Phosphoglycolate phosphatase, the enzyme that removes the phosphate from 2-phosphoglycolate, was the target of this design run. The binding site took in both ends of its chain, along with nearby stretches of helix, strand and loop.

Target sequence: MRMIEAILFDLDGVLINSFESWYHAFNEMLRAYDKEEMGRAEFREKCWGPDLEHNLADLNLSEEAGKYCITEQLKLIKLIELFPGTKEVLSRVRDEYKLKVGLVTNTPKENVRGIFEHFQLSNHFDVIVTGDDVKKGKPDAEMVMAACEKLTLKPENVILVGDTEIDFRAAKSAGCAVVGVRAKPEGGERIDTLYDLFSLLTLH

The binder was a 77-residue minibinder that met this site mainly with its beta strands and a helix.

Starting sequence: MAKRKEKIRALFIDDDGKLFSGDLHIEVEEDDPDSDYVNVKYSVRIKGKLYSATGTVPVEEADSLRSAFKVLKEVLE

Predicted starting complex, target first:
């Protein structure tokens, strides 16, 4: 039996509904650099989970193309919505459960900053680890381990809340617990909305 | 000697990955008001079993989950 001291959240697909903003930004980059555009199904399968640097390498695209994609996504912030309950859940976890709150995302730092400014999210997090802060993004454990180190916590006392297999593999590799949003992780619980997180937190 | 009591809803996980919550009761005993440290007792009931332990922690950390974890760690194992 272990006490939980922190919850780490993924950003895209967990706290914010950002798929369309990235899908369109990515295709603007592909078009600008003479690559074949992707449909939504292909983008979701191949590009949604990995960090931008990984996706650029797979497509033989430069860092300059990556900066173009980052800039285009920032122009499309109006396409992003908070999932219902995002701010309430972040506040309740900290205020009611006295847990530390972290962000671990493959999303580039500049995009995280723009999104957080737009939605006023920065004050909800005790630690933020972005794609630019690590050498290897999720599914590698590095990002989760970096967050735990900054919080001075062992991974065994931390939960990662994610929505893809990339998140579940990162949690497994780091040795932390996992909750899946709209997906069932091995050895972890599934929730369908952020509000359902509190249904898992039943008193005994 | 002064005593105060606090309560925090704490979150726990078992070896199977199942999440549990419980009320963490904190009893702070302040023998010396000029001291930077206080005596604490942390207790929580999980699945009908009571877990408790005592320790000496910094005044500003007495109500923290981190201090509670450090003091309760061995009894929860």
């Amino acid at each position: 039996m272990r006490m939980i001291e922190a919850i780490l959240f993924d950003l895209d697909g967990v706290l914010i509904n950002s798929f369309e903003s990235w899908y369109h930004a990515f295709n603007e980059m592909l078009r600008a650099y003479d690559k074949e555009e992707m449909g939504r199904a292909e983008f979701r399968e191949k590009c949604w989970g990995p960090d931008l640097e990984h996706n650029l390498a797979d497509l033989n695209l430069s860092e300059e193309a990556g900066k173009y994609c980052i800039t285009e996504q920032l122009k499309l912030i109006k396409l992003i919505e908070l999932f219902p309950g995002t701010k309430e859940v972040l506040s309740r976890v900290r205020d009611e459960y006295k847990l530390k709150v972290g962000l671990v995302t493959n999303t580039p730092k500049e995009n995280v900053r723009g999104i957080f400014e737009h939605f006023q999210l920065s004050n909800h997090f005790d630690v933020i680890v972005t794609g630019d802060d690590v050498k290897k993004g999720k599914p590698d454990a590095e990002m989760v381990m970096a967050a735990c180190e900054k919080l001075t916590l062992k991974p065994e006392n931390v939960i990662l809340v994610g929505d893809t297999e990339i998140d579940f593999r990162a949690a497994k590799s780091a040795g932390c617990a996992v909750v899946g949003v709209r997906a069932k992780p091995e050895g972890g619980e599934r929730i369908d909305t952020l509000y359902d997180l509190f249904s898992l937190l039943t008193l005994h | 000697m002064a005593k105060r009591k606090e309560k925090i809803r704490a979150l726990f996980i078992d070896d199977d990955g199942k999440l549990f919550s419980g009320d963490l009761h904190i009893e702070v005993e302040e023998d010396d008001p000029d001291s930077d440290y206080v005596n604490v007792k942390y207790s929580v009931r999980i699945k009908g079993k009571l877990y408790s332990a005592t320790g000496t922690v910094p005044v500003e950390e007495a109500d923290s989950l981190r201090s509670a974890f450090k003091v309760l760690k061995e009894v929860l194992e």

All structures and binding effects here were computed rather than measured, and they may be mistaken. Each mutant was made from, and compared with, the best design up to that point, called the parent sequence.

## Mutant 1: L11->V

L11, in the binder's first strand, made a backbone hydrogen bond with target I4 and lay against target I4 and L201. Changing it to valine brought a large improvement in predicted binding.

V11 kept those contacts and added target Y97, while binder Y51 came to rest on target M1. Valine is compact and branched near the backbone, which favors strands, so it probably fitted this hydrophobic spot more neatly. The substitution was carried forward.

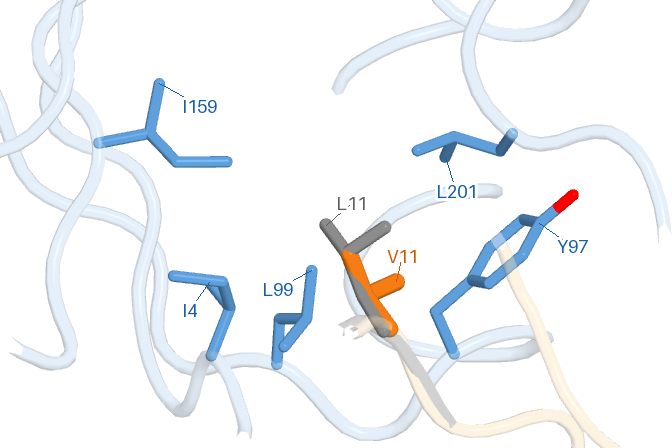
L11->V among target I4, Y97 and L201, with the old side chain in gray, the new one in orange and target residues in blue. Dashes in these pictures mark polar contacts in a single prediction; the text follows the consensus of the predictions, so the two can differ.

## Mutant 2: Y51->E

Y51, in the binder's fourth strand, leaned on target M1. Modelled binding of the glutamate mutant was much weaker than that of the parent sequence.

E51 found no lasting contact with the target, and binder L19 lost its backbone hydrogen bond to target E189. A charged carboxylate was likely a poor replacement for an aromatic ring beside methionine. Y51 stayed.

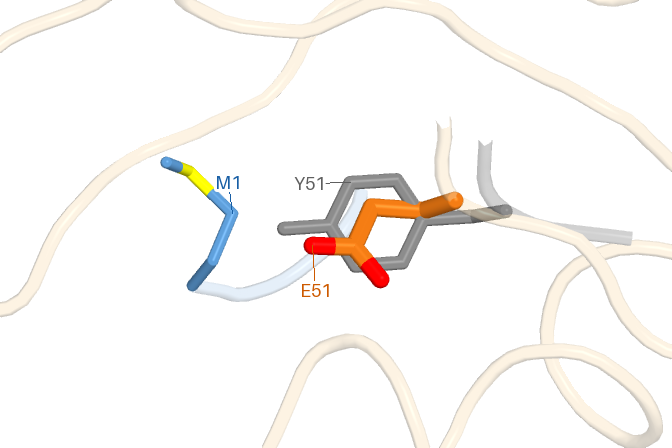
Y51->E shown with target M1.

## Mutant 3: F20->Y

F20, in the binder's second strand, touched both ends of the target chain, M1 and H204. With tyrosine there, the binder was predicted to hold the target more loosely.

Y20 kept target H204 but lost M1. Its binder neighbors also gave up backbone hydrogen bonds, L19 to target E189 and S21 to target T202. The added hydroxyl may have been hard to accommodate without shifting the strand, and the substitution was dropped.

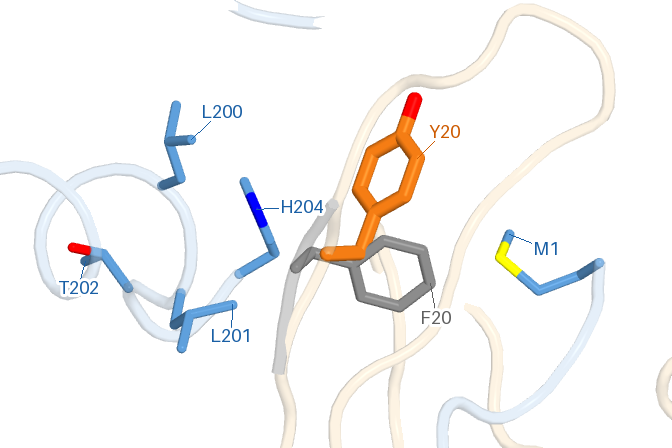
F20->Y with target M1, T202 and H204.

## Mutant 4: F69->S

F69, on the binder's helix, rested against target M3 and N157. In the computed comparison of serine with the parent sequence, the advantage went to the mutant.

S69 still touched target M3 and now formed a hydrogen bond to target E5. Binder L65 gained target E5 and L99, and binder A68 reached target M3. Removing the bulky ring probably let the helix settle closer, while the hydroxyl gave the glutamate a partner. This mutant became the parent sequence.

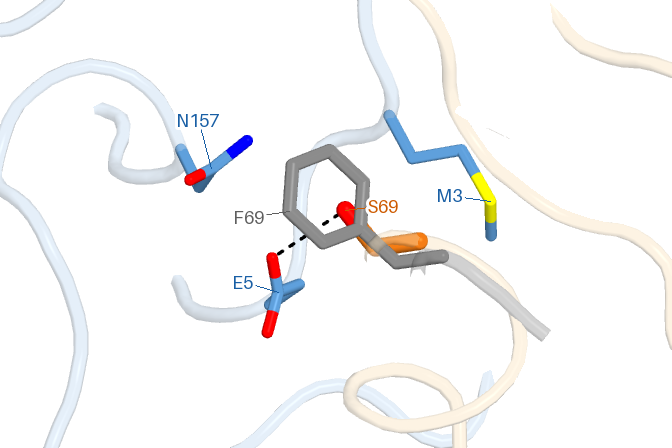
F69->S near target M3, E5 and N157.

## Mutant 5: R9->P

R9, in the binder's first strand, lay along target Y97 and L203. The proline mutant's affinity was estimated to be lower than that of the parent sequence.

P9 kept only target Y97, and binder K47 lost touch with target H204. Arginine's long reach may have helped hold the target's C-terminal tail, and proline is also awkward in a strand. R9 was retained.

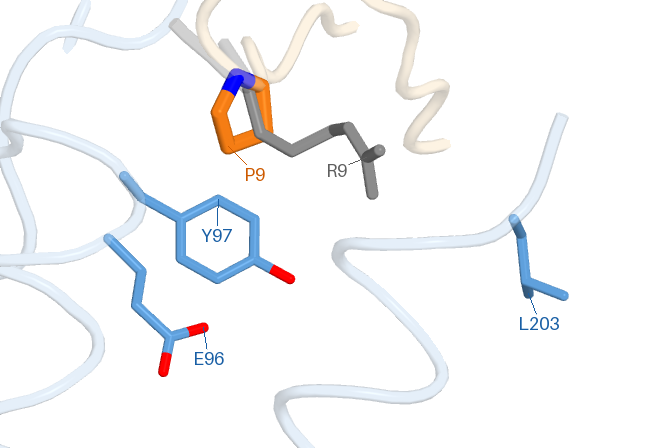
R9->P with target E96, Y97 and L203.

## Mutant 6: V11->E and K73->Y

Binder V11 sat among target I4, Y97 and L201. K73, on the binder's helix, formed a salt bridge with target E156 but also lay near the like-charged target K154. With glutamate at 11 and tyrosine at 73, the mutant performed far worse than the parent sequence in the predictions.

E11 kept valine's contacts, placing a charge in largely hydrophobic surroundings. Y73 gave up the salt bridge and leaned on target R2. Either change could have been costly, and their effects could not be separated. Neither was kept.

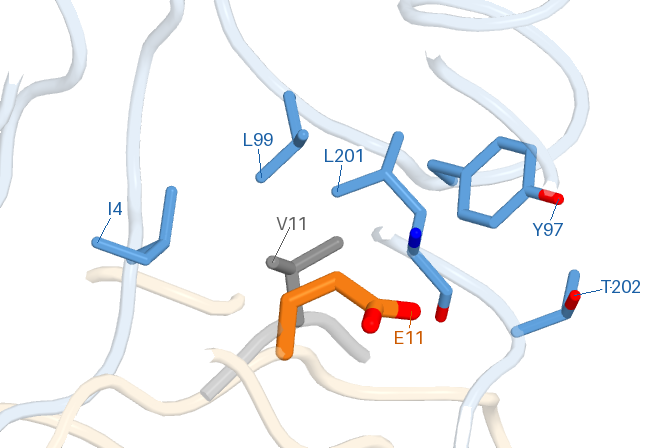
The V11->E substitution among target I4, Y97 and L201.

## Mutant 7: R45->F

R45, in the binder's third strand, only grazed target H204. Swapping it for phenylalanine left predicted binding essentially unchanged.

F45 was just as marginal a neighbor of that histidine. The position was apparently too peripheral for charge or aromaticity to matter much, and the parent sequence stood.

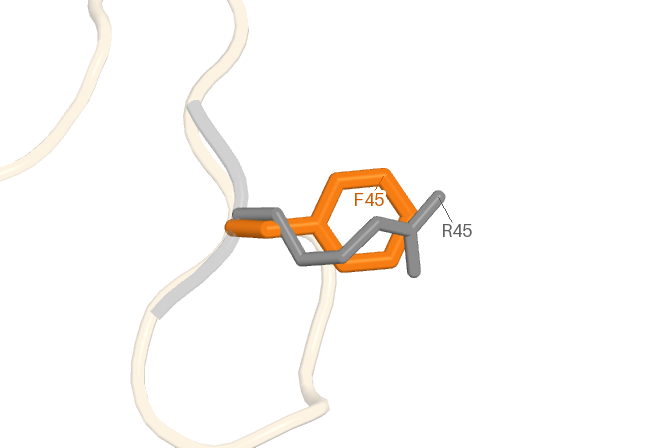
R45->F, with no target residue close enough to be drawn.

## Mutant 8: V11->Y

Binder V11 paired with target I4 through its backbone and touched target I4, Y97 and L201 with its side chain. The tyrosine mutant's computed binding was weaker than that of the parent sequence.

Y11 kept the backbone bond but no longer nestled against I4. Binder I8 and R9 lost their contacts with target K98 and Y97, respectively, and a new salt bridge from binder D15 to target R2 did not make up the difference. The ring was probably too large for the space, so valine stayed.

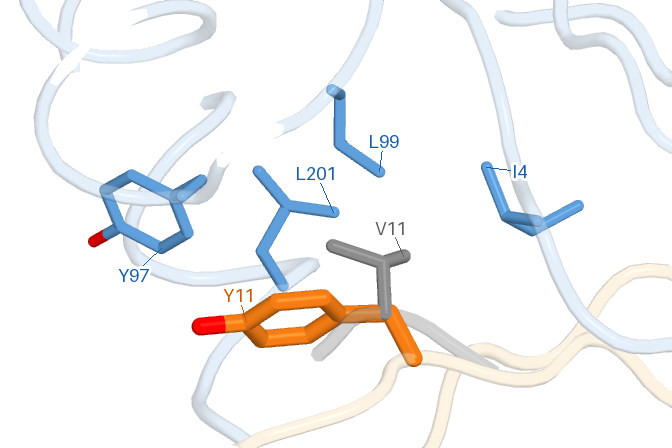
V11->Y beside target I4, Y97, L99 and L201.

## Mutant 9: R9->N and F20->R

In the parent sequence, binder R9 touched target Y97 and L203, and binder F20 lay against target H204. Given asparagine at 9 and arginine at 20, the binder was expected to grip the target less tightly.

N9 reached only target Y97, and R20 merely brushed target L203 and H204. Both substitutions thinned the side-chain contact with the target's tail, which may explain the decline, though neither could be blamed individually. Both were discarded.

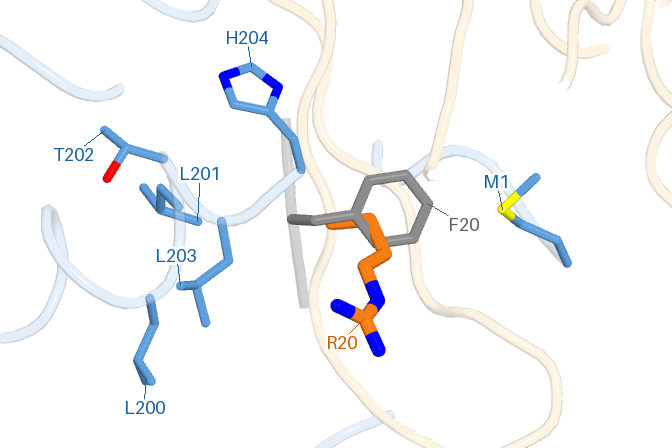
The F20->R substitution near target L203 and H204.

## Mutant 10: D23->E and R66->P

D23, in the binder's second strand, made only glancing contact with target L203. R66, on the binder's helix, touched target T152 and formed a hydrogen bond to its backbone. When the mutant with glutamate at 23 and proline at 66 was set against the parent sequence, predicted binding favored the mutant.

E23 remained on the fringe, while P66 traded target T152 for E5 and L153. Binder R9 also gained a hydrogen bond to the backbone of target L201. Proline can be tolerated near the start of a helix, and its compact ring may have suited this surface, but neither substitution was tested alone. Both were carried forward.

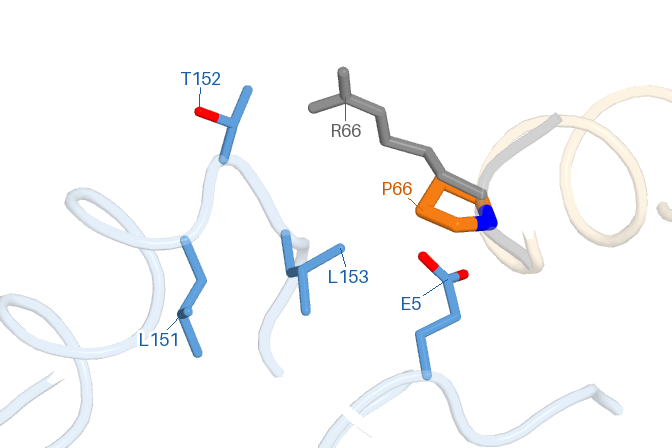
The R66->P substitution with target E5, T152 and L153.

## Mutant 11: V11->P

Binder V11 still bridged target I4, Y97 and L201. Affinity with proline in its place was estimated to fall below that of the parent sequence.

P11 retained a backbone hydrogen bond with target I4 but exchanged L201 for L99, and binder L19 lost target L201 too. Proline is close to valine in size, so its constrained backbone and missing amide hydrogen were the likelier problem. It was not adopted.

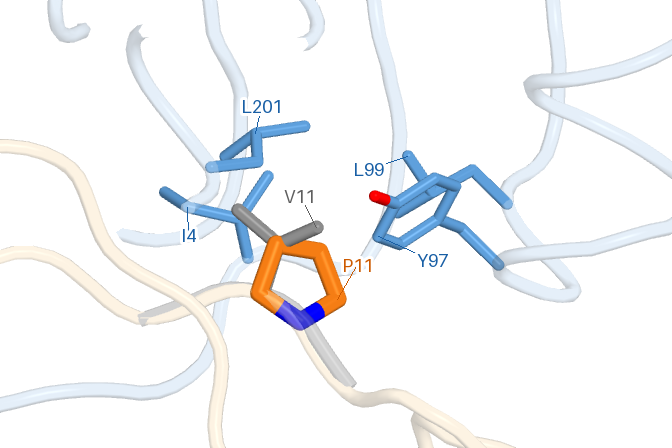
V11->P among target I4, Y97, L99 and L201.

## Mutant 12: F20->Y

Tyrosine was tried again at binder position 20, now with S69, E23 and P66 in place and F20 touching target M1 and H204. Against the target, this mutant was modelled to perform far worse than the parent sequence.

This time Y20 kept both contacts, so they did not explain the drop. Binder S21 again lost its backbone bond with target T202, and binder R9 lost its bond to target L201. The hydroxyl may have disturbed how the target's tail lay along the binder. F20 remained.

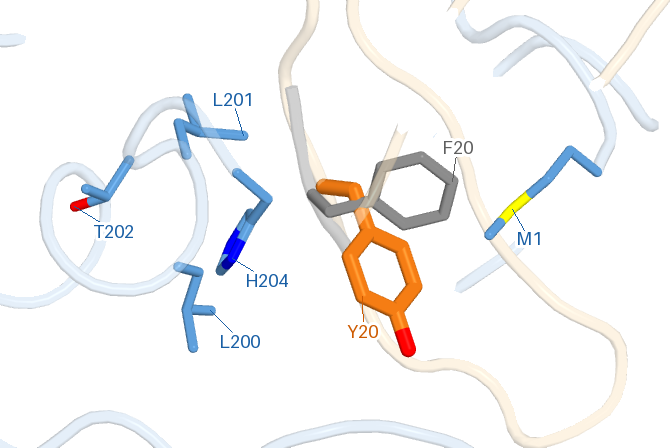
F20->Y alongside target M1, L201, T202 and H204.

## Mutant 13: L24->I

L24, in the binder's second strand, was only just in contact with target M3. Replacing it with isoleucine caused a steep decline in predicted binding.

I24 had no persistent target contact. Elsewhere, binder I8, R9 and K47 lost interactions with target K98, L201 and H204, respectively. The residue's own slight contact could hardly account for this, but moving the side-chain branch may have altered the binder's internal packing. Leucine was kept.

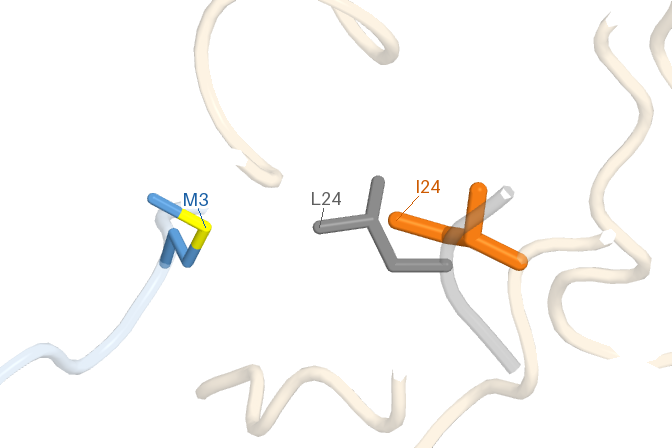
L24->I shown with target M3.

## Mutant 14: D14->E

D14, in the binder's first strand, skimmed target M1. The glutamate mutant's computed binding was on par with that of the parent sequence.

E14 came marginally within reach of target R2 as well as M1, but formed no salt bridge. Lengthening an acid at the edge of the interface seemed to offer little, and the parent sequence was unchanged.

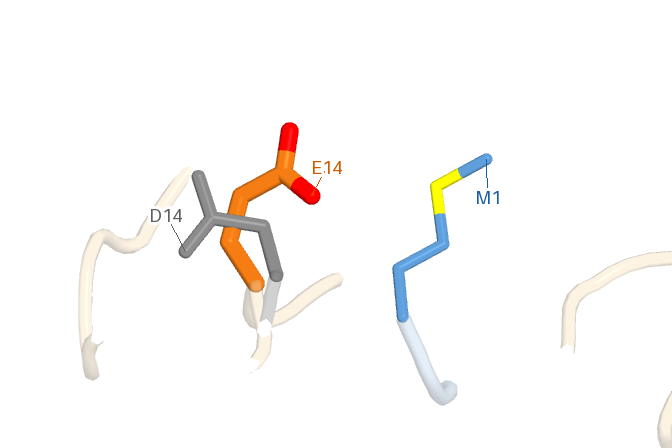
D14->E next to target M1.

## Mutant 15: L19->R and G22->P

Both positions lay in the binder's second strand. L19 fitted against target I159, L200 and L201 and made a backbone hydrogen bond to target E189, while G22 hardly met target L203. With arginine at 19 and proline at 22, the binder was predicted to bind far more loosely.

The mutant could not be placed on the target with any certainty, so there were no reliable contacts to read. A charge in a hydrophobic patch or a proline in the strand could each have been disruptive. Both substitutions were rejected.

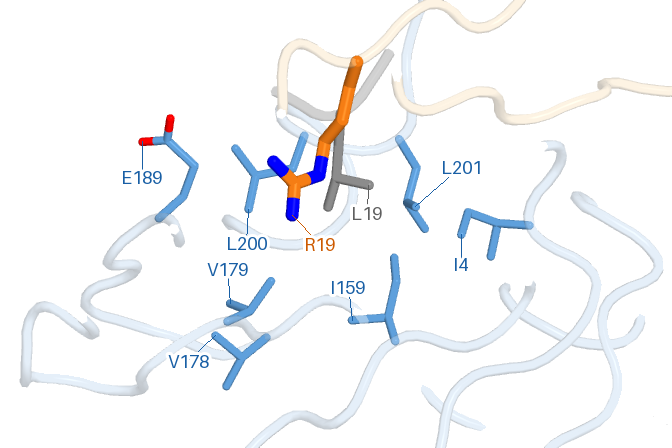
The L19->R substitution with target I159, E189, L200 and L201.

## Mutant 16: F20->D

Binder F20 spanned target M1 and H204. In the modelled contest between aspartate and the parent sequence, the parent held a large advantage.

D20 lost both contacts and only skirted target L203, while binder L19 came away from target E189 and L201. A short, charged side chain probably could not replace the ring's broad nonpolar surface. F20 stayed in place.

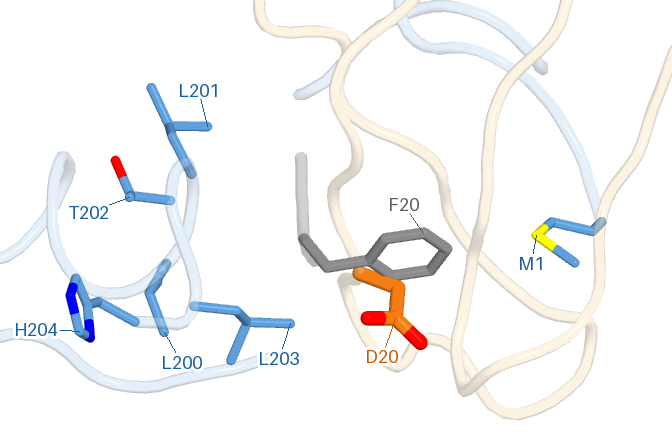
F20->D with target M1, L201, L203 and H204.

## Mutant 17: V11->L

This substitution restored the starting residue at binder position 11, where valine touched target I4, Y97 and L201. The mutant's estimated affinity was lower than that of the parent sequence.

L11 lost target Y97, and binder S21 lost its backbone bonds with target T202 and H204. Glutamate, tyrosine and proline had all touched Y97 in mutants that fell behind, so valine's edge likely came from its overall shape and strand preference rather than that contact alone. V11 was retained.

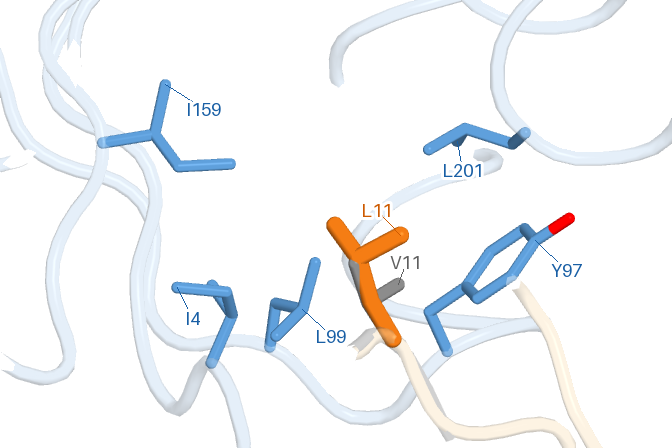
V11->L among target I4, Y97 and L201.

## The best design

Mutant 10 was the best overall, carrying L11->V, D23->E, R66->P and F69->S. It was predicted to bind far better than the starting design, and its interface was modelled with confidence.

Final sequence: MAKRKEKIRAVFIDDDGKLFSGELHIEVEEDDPDSDYVNVKYSVRIKGKLYSATGTVPVEEADSLPSASKVLKEVLE

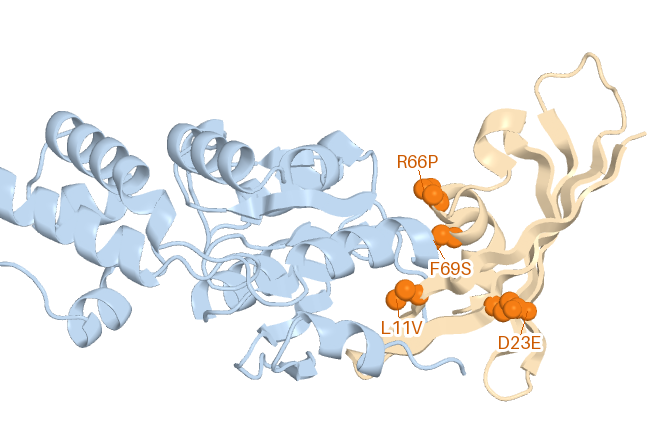
The whole final complex, with the target in pale blue, the binder in pale orange and side chains that differ from the start as orange spheres.

## What this target wants

The predictions favored a binder that paired its backbone with both ends of the target. Binder V11 and I13 bonded to target I4 and R2, while binder S21 and K47 held the target's C-terminal tail.

Around that framework, they favored compact, branched valine at binder position 11 and phenylalanine at 20, with Y51 covering target M1. Binder L19 filled the hydrophobic patch at target I159, L200 and L201, and the long R9 reached target Y97 and L201. On the helix, small, polar serine at 69 suited target E5. Proline at 66 was favored too, though only tested together with E23.

The predictions argued against larger side chains at 11, proline at 9 or 11, acids at 20 or 51, and even the conservative-looking F20->Y and L24->I. The substitutions tried at fringe positions 14 and 45 made little predicted difference.